# Exploring a nanobody interface on a RelE/ParE family toxin

The nanobody covers a surface made of two helices, a neighbouring strand and its adjoining loop, where hydrophobic side chains lie among charged ones. The target is a RelE/ParE family toxin from a type II toxin-antitoxin system of Acidobacteriota.

Target sequence: MAGSGDPQEGFAAGFTPAGPQKVKRTGLRLSEAAAADIVEQADRYKEQSGPPLAKRWEKAVTSALLRVLENPRAGTICTFRRAELSGVRRVPVAGFRKHLIFYQFRGAEILVLRVLHGARDLESLR

Starting nanobody: EVQLLESGGGLVQAGDSLRLSCAASGRLFTLYNMGWFRQAPGKEREFVAAISNLRGDTYYADSVKGRFTISRDNAKNTVYLQMNSLKPEDTAIYYCAASYNPRPSDYGRPGGYTYWGQGTQVTVSS

Backbone model:
């Protein structure tokens, strides 16, 4: 856990690298909750119908996330009572259309908040 | 919950090439951002390269840009580091790292990564 806070810019001992290149394009991050949502649903499909369905689910979610990354403003804007959920958008997972990906898009970043069956429980997001 | 296993290290001469592999176990490999870091004796762990989830955008430390290439094979759950024109200064233990979650500004920082491999030694002699 090297105390690298600023070694990239001011690391001593004869010029170290400044760090990574700037981000060139919109990035997509998953919250831990969203990742867990995806895995837990894969497990439920595996129990229900076996590994092929679970694999189709995982591929479908990945494809939906790629589409969000390519067109972040295409998702439907959600209206929730909690102010911290302002600007959340949703898209369905093709082939699993009752499942919705909820995300925020700000500047060059997409943060995937949850992957839920319908909109219920979204207001419990952190 | 992802396990990472590096391989491909060894002893080579200056000017040689070497390819490291990092095999990931676990689910949703396509959704992980992946990075390579290295640590020489007596020094802090430093960023080498990163590759984003989904689109596979790449990022490099200035010290390796043009010589090293990061790539990923999502079908094999593997990330690679092709290291060309090796120098004695490249001698280090090389670590593979993964996270769903690094902000773009954190790709170059160890704290942006949740999962780490055990490392593989690369030694470059004159």
């Amino acid at each position: 856990m090297a105390g690298s806070g600023d070694p990239q810019e001011g690391f001593a001992a004869g010029f170290t690298p400044a760090g990574p290149q700037k981000v060139k394009r919109t990035g997509l991050r998953l919250s831990e909750a969203a990742a867990a949502d995806i895995v837990e649903q894969a497990d439920r499909y595996k129990e229900q119908s076996g590994p092929p369905l679970a694999k189709r689910w995982e591929k479908a979610v990945t494809s939906a996330l790629l589409r969000v990354l390519e067109n972040p403003r295409a998702g439907t804007i959600c209206t929730f009572r909690r102010a911290e959920l302002s600007g959340v958008r949703r898209v369905p997972v093709a082939g699993f259309r009752k499942h919705l990906i909820f995300y925020q898009f700000r500047g060059a970043e997409i943060l995937v908040l949850r992957v839920l069956h319908g909109a219920r429980d979204l207001e419990s997001l952190r | 919950e992802v396990q990472l296993l590096e391989s491909g290290g060894g002893l080579v001469q200056a000017g040689d090439s070497l390819r490291l592999s990092c095999a990931a176990s676990g689910r949703l490999f396509t959704l992980y951002n992946m990075g390579w870091f290295r640590q020489a004796p007596g020094k802090e762990r430093e960023f080498v390269a990163a590759i984003s989830n989904l689109r596979g955008d790449t990022y490099y430390a200035d010290s390796v840009k043009g010589r090293f290439t990061i790539s990923r094979d999502n079908a094999k759950n593997t990330v690679y580091l092709q290291m060309n024109s090796l120098k004695p200064e490249d001698t280090a233990i090389y670590y593979c790292a993964a996270s769903y979650n690094p902000r773009p500004s954190d790709y170059g920082r160890p704290g942006g990564y949740t999962y780490w491999g055990q490392g593989t030694q690369v030694t470059v002699s004159s």

All structures and outcomes here are computed, not measured. Numbering is sequential along each chain, not an antibody scheme, and residues belong to the binder unless marked as the target's.

## Variant 1

Would Leu54 to Ser with Pro104 to Tyr give a better binder than the starting design?

Prediction: No, a far worse one. In CDR2, Leu54 nestles among target Leu28, Leu65, Leu66 and Leu69, whereas small, polar serine only grazes the last two. In CDR3, Tyr104 loses proline's contact with target Glu109. Uncovering the leucine patch probably contributes to the loss.

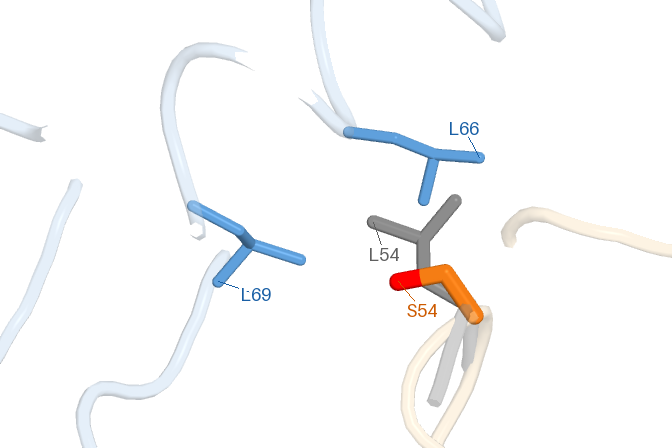
Leu54 to Ser near target Leu66 and Leu69, the old binder overlaid on the new pose, with the old side chain gray, the new orange and target residues blue. The close-ups each come from a single predicted structure, whose polar contacts are dashed; some don't hold up in repeat predictions, and the text doesn't count them.

## Variant 2

Imagine the starting design with Leu28 to His, Leu54 to Asn and Arg109 to Asn. How would its affinity compare?

Prediction: Much lower, with no reliable pose. Leu28 in CDR1 originally lies against target Ile38, Val39 and Glu58, while Arg109 has no lasting contact. Making both interface leucines polar is the likely problem.

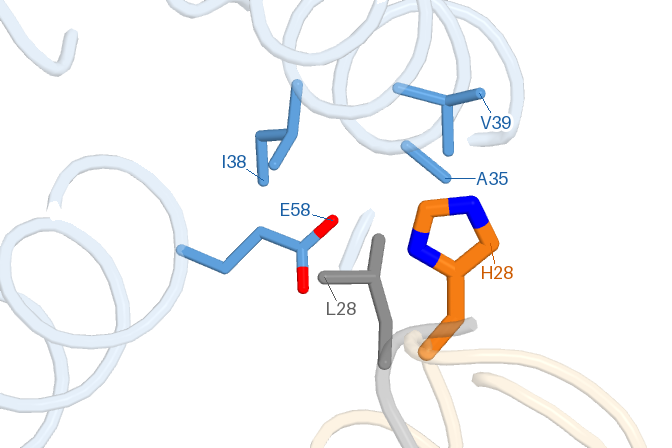
Leu28 to His, overlaid on the earlier pose, near target Ala35, Ile38, Val39 and Glu58.

## Variant 3

Do Thr30 to Pro, Tyr100 to Leu and Asn101 to Gln weaken binding?

Prediction: No, they strengthen it, and all three carry forward. The direct contacts do not explain this: position 30 loosens against target Thr62, and positions 100 and 101 lose hydrogen bonds to target Leu30 and Arg29. A shifted pose may compensate, bringing binder Leu28 onto target Ala35 and binder Leu31 onto target Thr62.

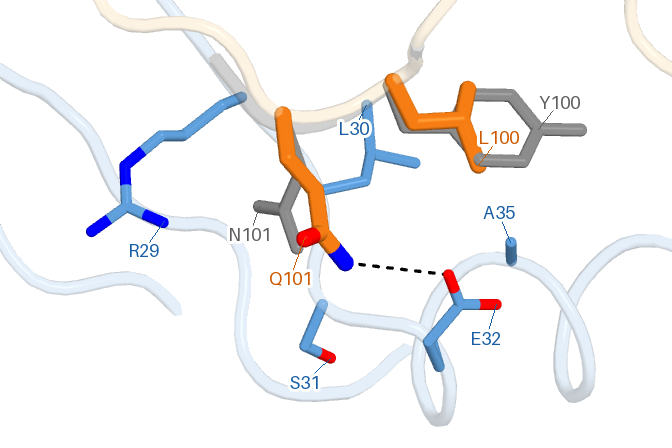
Tyr100 to Leu and Asn101 to Gln beside target Arg29 through Glu32 and Ala35.

## Variant 4

Would Arg55 to Gly, Gln101 to Asn and Arg103 to Asp improve on the best design so far?

Prediction: No, the binder is far worse. Arg55 rests against target Arg25 and Leu69 and hydrogen bonds to the backbone of target Thr26, all of which glycine abandons. Asp103 loses the salt bridge to target Glu109 and may repel it. Position 101 makes only light contact either way.

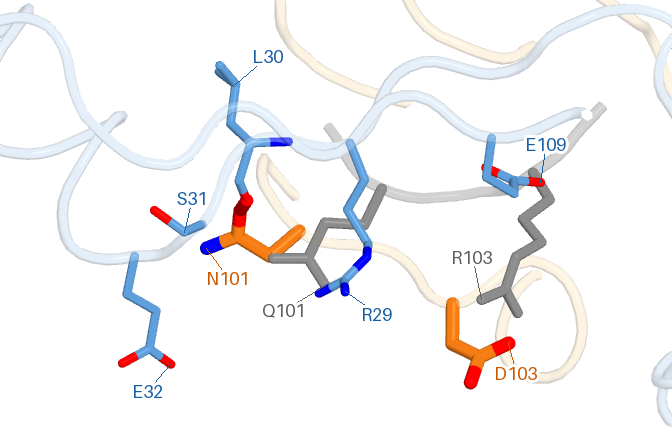
Gln101 to Asn and Arg103 to Asp near target Arg29 through Glu32 and Glu109.

## Variant 5

How would affinity change with Leu54 to Ser, Asp57 to Phe and Leu100 to Val?

Prediction: It falls sharply, and the binder has no dependable placement. Asp57 and Leu100 only skim the target beforehand, so losing Leu54's hydrophobic packing is the likeliest cause.

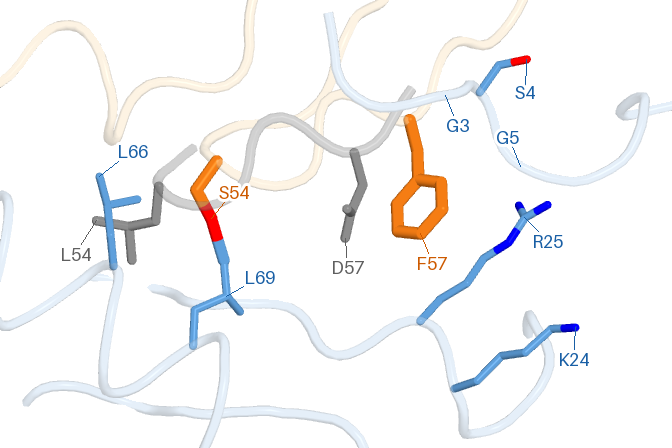
Leu54 to Ser and Asp57 to Phe with target Lys24, Arg25, Leu66 and Leu69.

## Variant 6

Do Asn53 to Met and Pro104 to Ser weaken binding?

Prediction: Yes, greatly. Asn53 hydrogen bonds to the backbone of target Leu28, which methionine's side chain cannot reproduce. Ser104 loses proline's contact with target Val23, and CDR1 sheds some packing as the pose moves. Either substitution could be responsible.

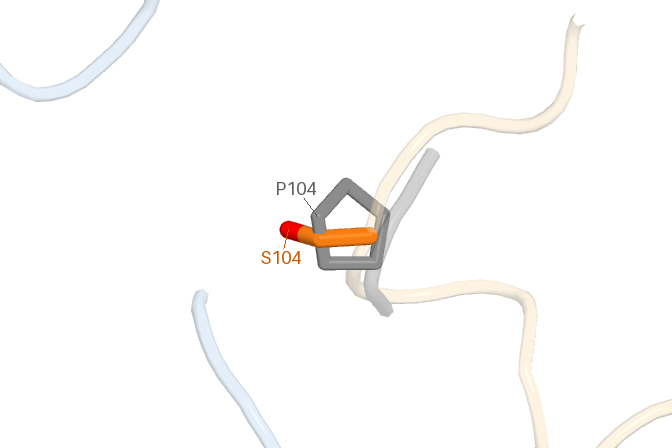
Pro104 to Ser, the old binder overlaid on the new pose, with no target residue close enough to draw.

## Variant 7

Would Pro30 to Ala, Arg103 to Asn and Gly111 to Tyr make a better binder?

Prediction: No, a worse one. Asn103 gains a hydrogen bond to target Arg29 but gives up the salt bridge to target Glu109, plausibly a poor exchange. Position 30 still brushes target Thr62, and position 111 stays unengaged.

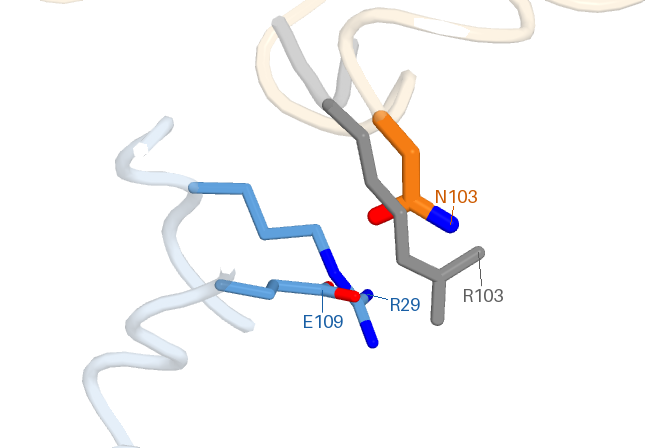
Arg103 to Asn beside target Arg29 and Glu109.

## Variant 8

Picture the best design so far with Gly108 to Ser, Pro110 to Ile and Gly111 to Asn. How does affinity compare?

Prediction: Roughly unchanged, and the substitutions are not kept. These CDR3 positions lose only a glancing contact between Gly108 and target Pro20, which may explain their tolerance.

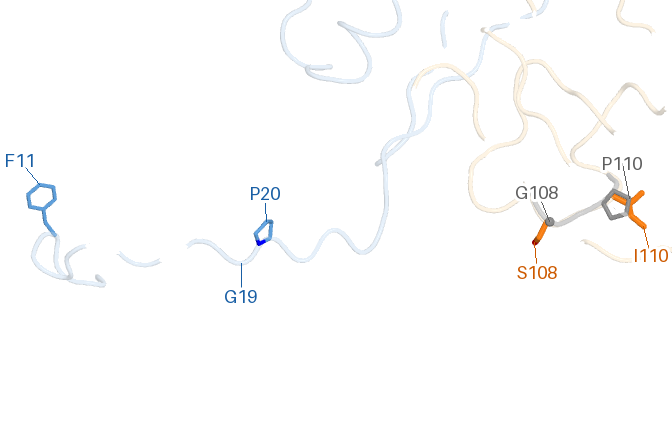
Gly108 to Ser and Pro110 to Ile with target Phe11, Gly19 and Pro20.

## Variant 9

Do Leu28 to Phe and Pro102 to Ile weaken binding?

Prediction: No, they strengthen it, and both carry forward. The larger ring keeps target Ile38, Val39 and Glu58, leaves target Ala35, and reaches target Ala42 and Val61. Ile102 just reaches target Arg29. Broader coverage of the helices may outweigh the loss of Arg103's salt bridge in the new pose.

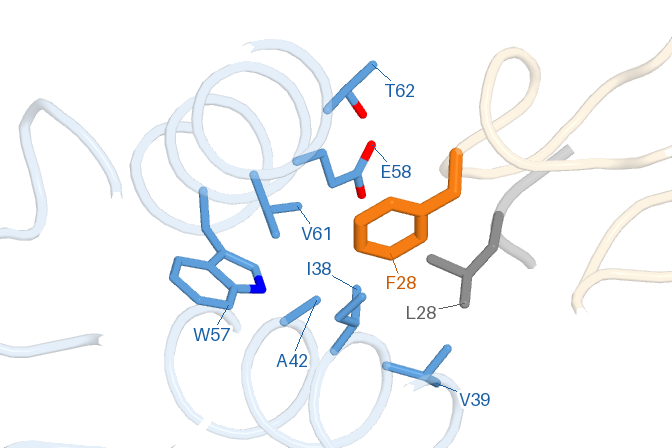
Leu28 to Phe among target Ile38, Val39, Ala42, Glu58 and Val61.

## Variant 10

Would Leu54 to Thr, Tyr59 to Thr and Ile102 to Asn yield a better binder?

Prediction: No, a worse one. Of the four target leucines, the shorter Thr54 holds only Leu69. Thr59 loses tyrosine's contact with target Pro20, and neighbouring Arg55 loses its hydrogen bond. Contact at position 102 stays marginal, suggesting that the trouble lies in CDR2.

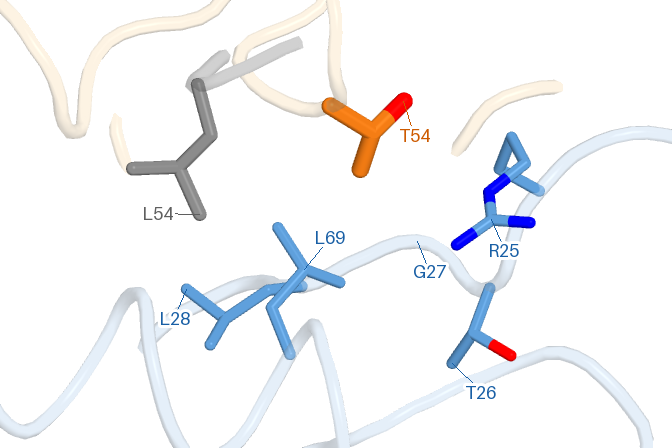
Leu54 to Thr, the old binder overlaid on the new pose, near target Arg25 through Leu28 and Leu69.

## Variant 11

Suppose the substitutions are Leu31 to Thr, Leu100 to Trp and Gly108 to Tyr. What happens to affinity?

Prediction: It stays comparable, and none is kept. Trp100 covers target Leu30, Ala35 and Val39 and restores the backbone hydrogen bond to target Leu30, while Tyr108 meets target Pro20. Thr31, however, lets go of target Leu65, so gains and losses may cancel.

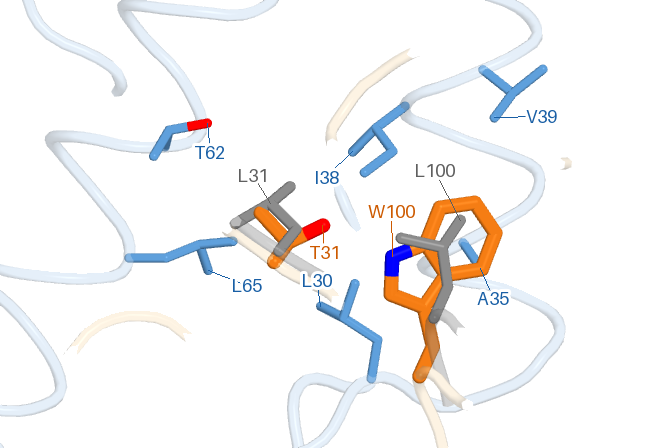
Leu100 to Trp and Leu31 to Thr with target Leu30, Ala35, Val39, Thr62 and Leu65.

## Variant 12

Do Arg27 to Phe, Arg55 to Asn and Tyr59 to Leu weaken binding?

Prediction: Yes, severely, leaving no trustworthy pose. Phenylalanine cannot replace Arg27's salt bridge to target Asp43. Asn55 may be too short to reach the backbone of target Thr26, and Leu59 lacks the ring that meets target Pro20.

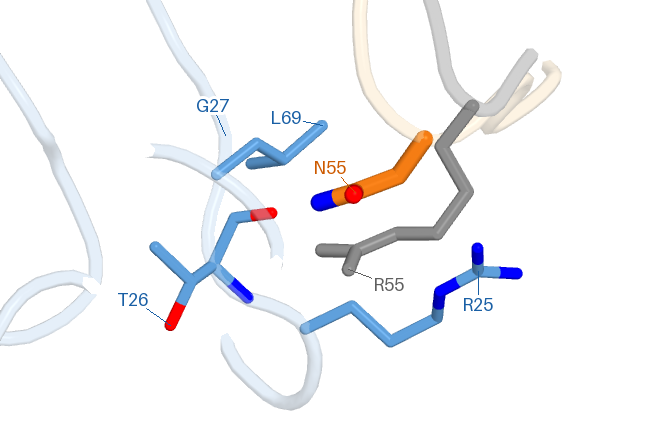
Arg55 to Asn, overlaid on the earlier pose, near target Arg25, Thr26, Gly27 and Leu69.

## Variant 13

Would Asn53 to His, Leu54 to Pro and Arg103 to Phe give a better binder?

Prediction: No, a far worse one whose placement is uncertain. The substitutions replace CDR2's hydrogen bonding partner for target Leu28, its cover for the leucine patch, and a CDR3 contact with target Arg29. Proline may also distort the loop.

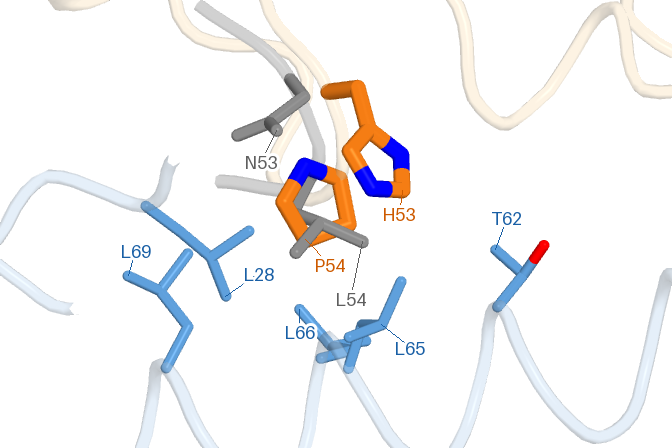
Leu54 to Pro and Asn53 to His with target Leu28, Leu65, Leu66 and Leu69.

## Variant 14

Imagine changing only Leu54 to Ile and Arg55 to Tyr. How would affinity compare?

Prediction: Much lower. Isoleucine is similarly hydrophobic but branches nearer the backbone and retains only target Leu69, suggesting that shape matters. Tyr55 still lies against target Arg25 and Leu69, but trades the hydrogen bond to target Thr26 for one from its backbone to target Arg25.

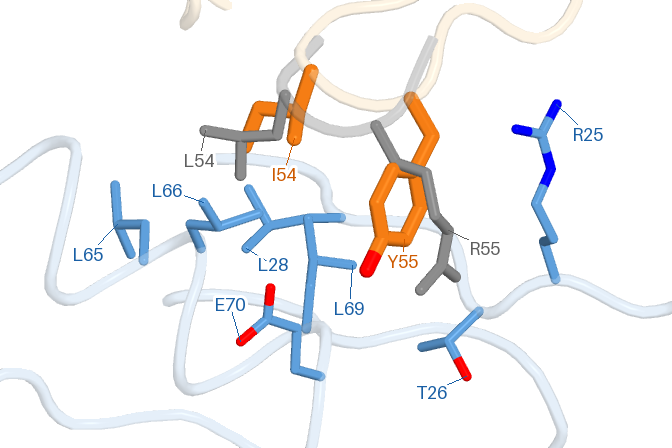
Arg55 to Tyr and Leu54 to Ile with target Arg25, Thr26, Leu28, Leu65, Leu66 and Leu69.

## Variant 15

Do Phe28 to Leu, Ser52 to Thr and Arg109 to Leu weaken binding?

Prediction: No, they strengthen it, and all three are kept. Leu28 settles on target Ala35, Ile38 and Val39. As the pose adjusts, Leu100 gains a backbone hydrogen bond with target Leu30, and Gln101 bonds to target Glu32. Positions 52 and 109 make no stable contact but could act indirectly, so leucine is not necessarily preferable to phenylalanine.

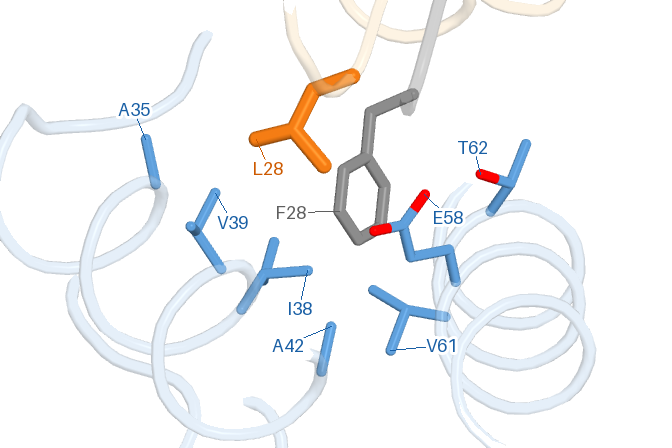
Phe28 to Leu among target Ala35, Ile38, Val39, Ala42 and Val61.

## Variant 16

Would Tyr59 to Phe and Arg103 to Leu improve on the best design so far?

Prediction: No, the binder is worse. Leu103 still touches target Arg29 but has no charge to pair with target Glu109. Phe59 exchanges a faint contact with target Val23 for packing against target Glu9. Gln101's hydrogen bond also disappears, so lost polar contacts plausibly contribute.

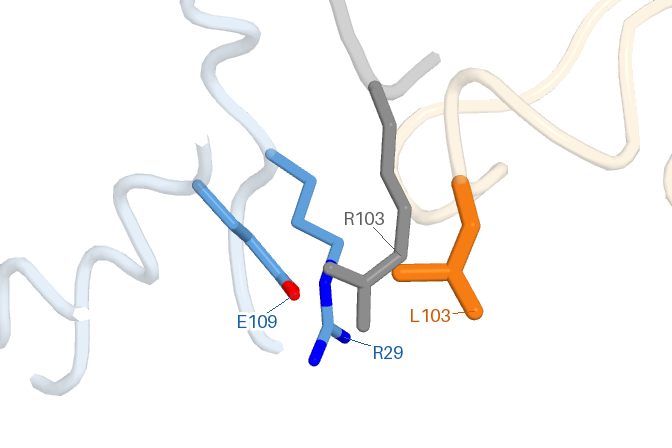
Arg103 to Leu beside target Arg29 and Glu109.

## What this target wants from a binder

Variant 15 is the best overall, predicted to be far better than the start. It carries Thr30 to Pro, Ser52 to Thr, Tyr100 to Leu, Asn101 to Gln, Pro102 to Ile and Arg109 to Leu.

Final sequence: EVQLLESGGGLVQAGDSLRLSCAASGRLFPLYNMGWFRQAPGKEREFVAAITNLRGDTYYADSVKGRFTISRDNAKNTVYLQMNSLKPEDTAIYYCAASLQIRPSDYGLPGGYTYWGQGTQVTVSS

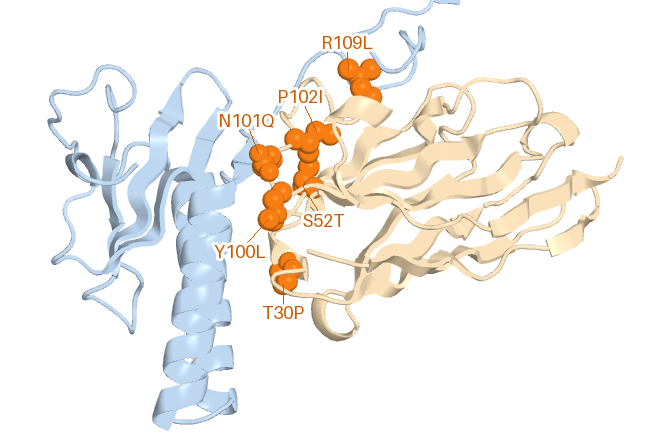
The final complex, with the target pale blue, the binder pale orange and side chains that differ from the start as orange spheres.

Because substitutions always come in groups, individual roles are inferred. The predictions most consistently favor an intact CDR2 core: Leu54 on the target's leucine patch, flanked by Asn53 and Arg55 hydrogen bonding to target backbone. In CDR1, they favor leucine or phenylalanine at 28 against the helices, with positive Arg27 near target Asp43 and Glu58. In CDR3, they favor arginine at 103 near target Glu109, while position 100 accepts leucine or tryptophan beside target Leu30.

The changes to avoid, on these predictions, are polar residues, proline or even isoleucine at 54, and replacements of Asn53, Arg55 or Arg103. Peripheral positions 108 to 111 appear to offer more freedom.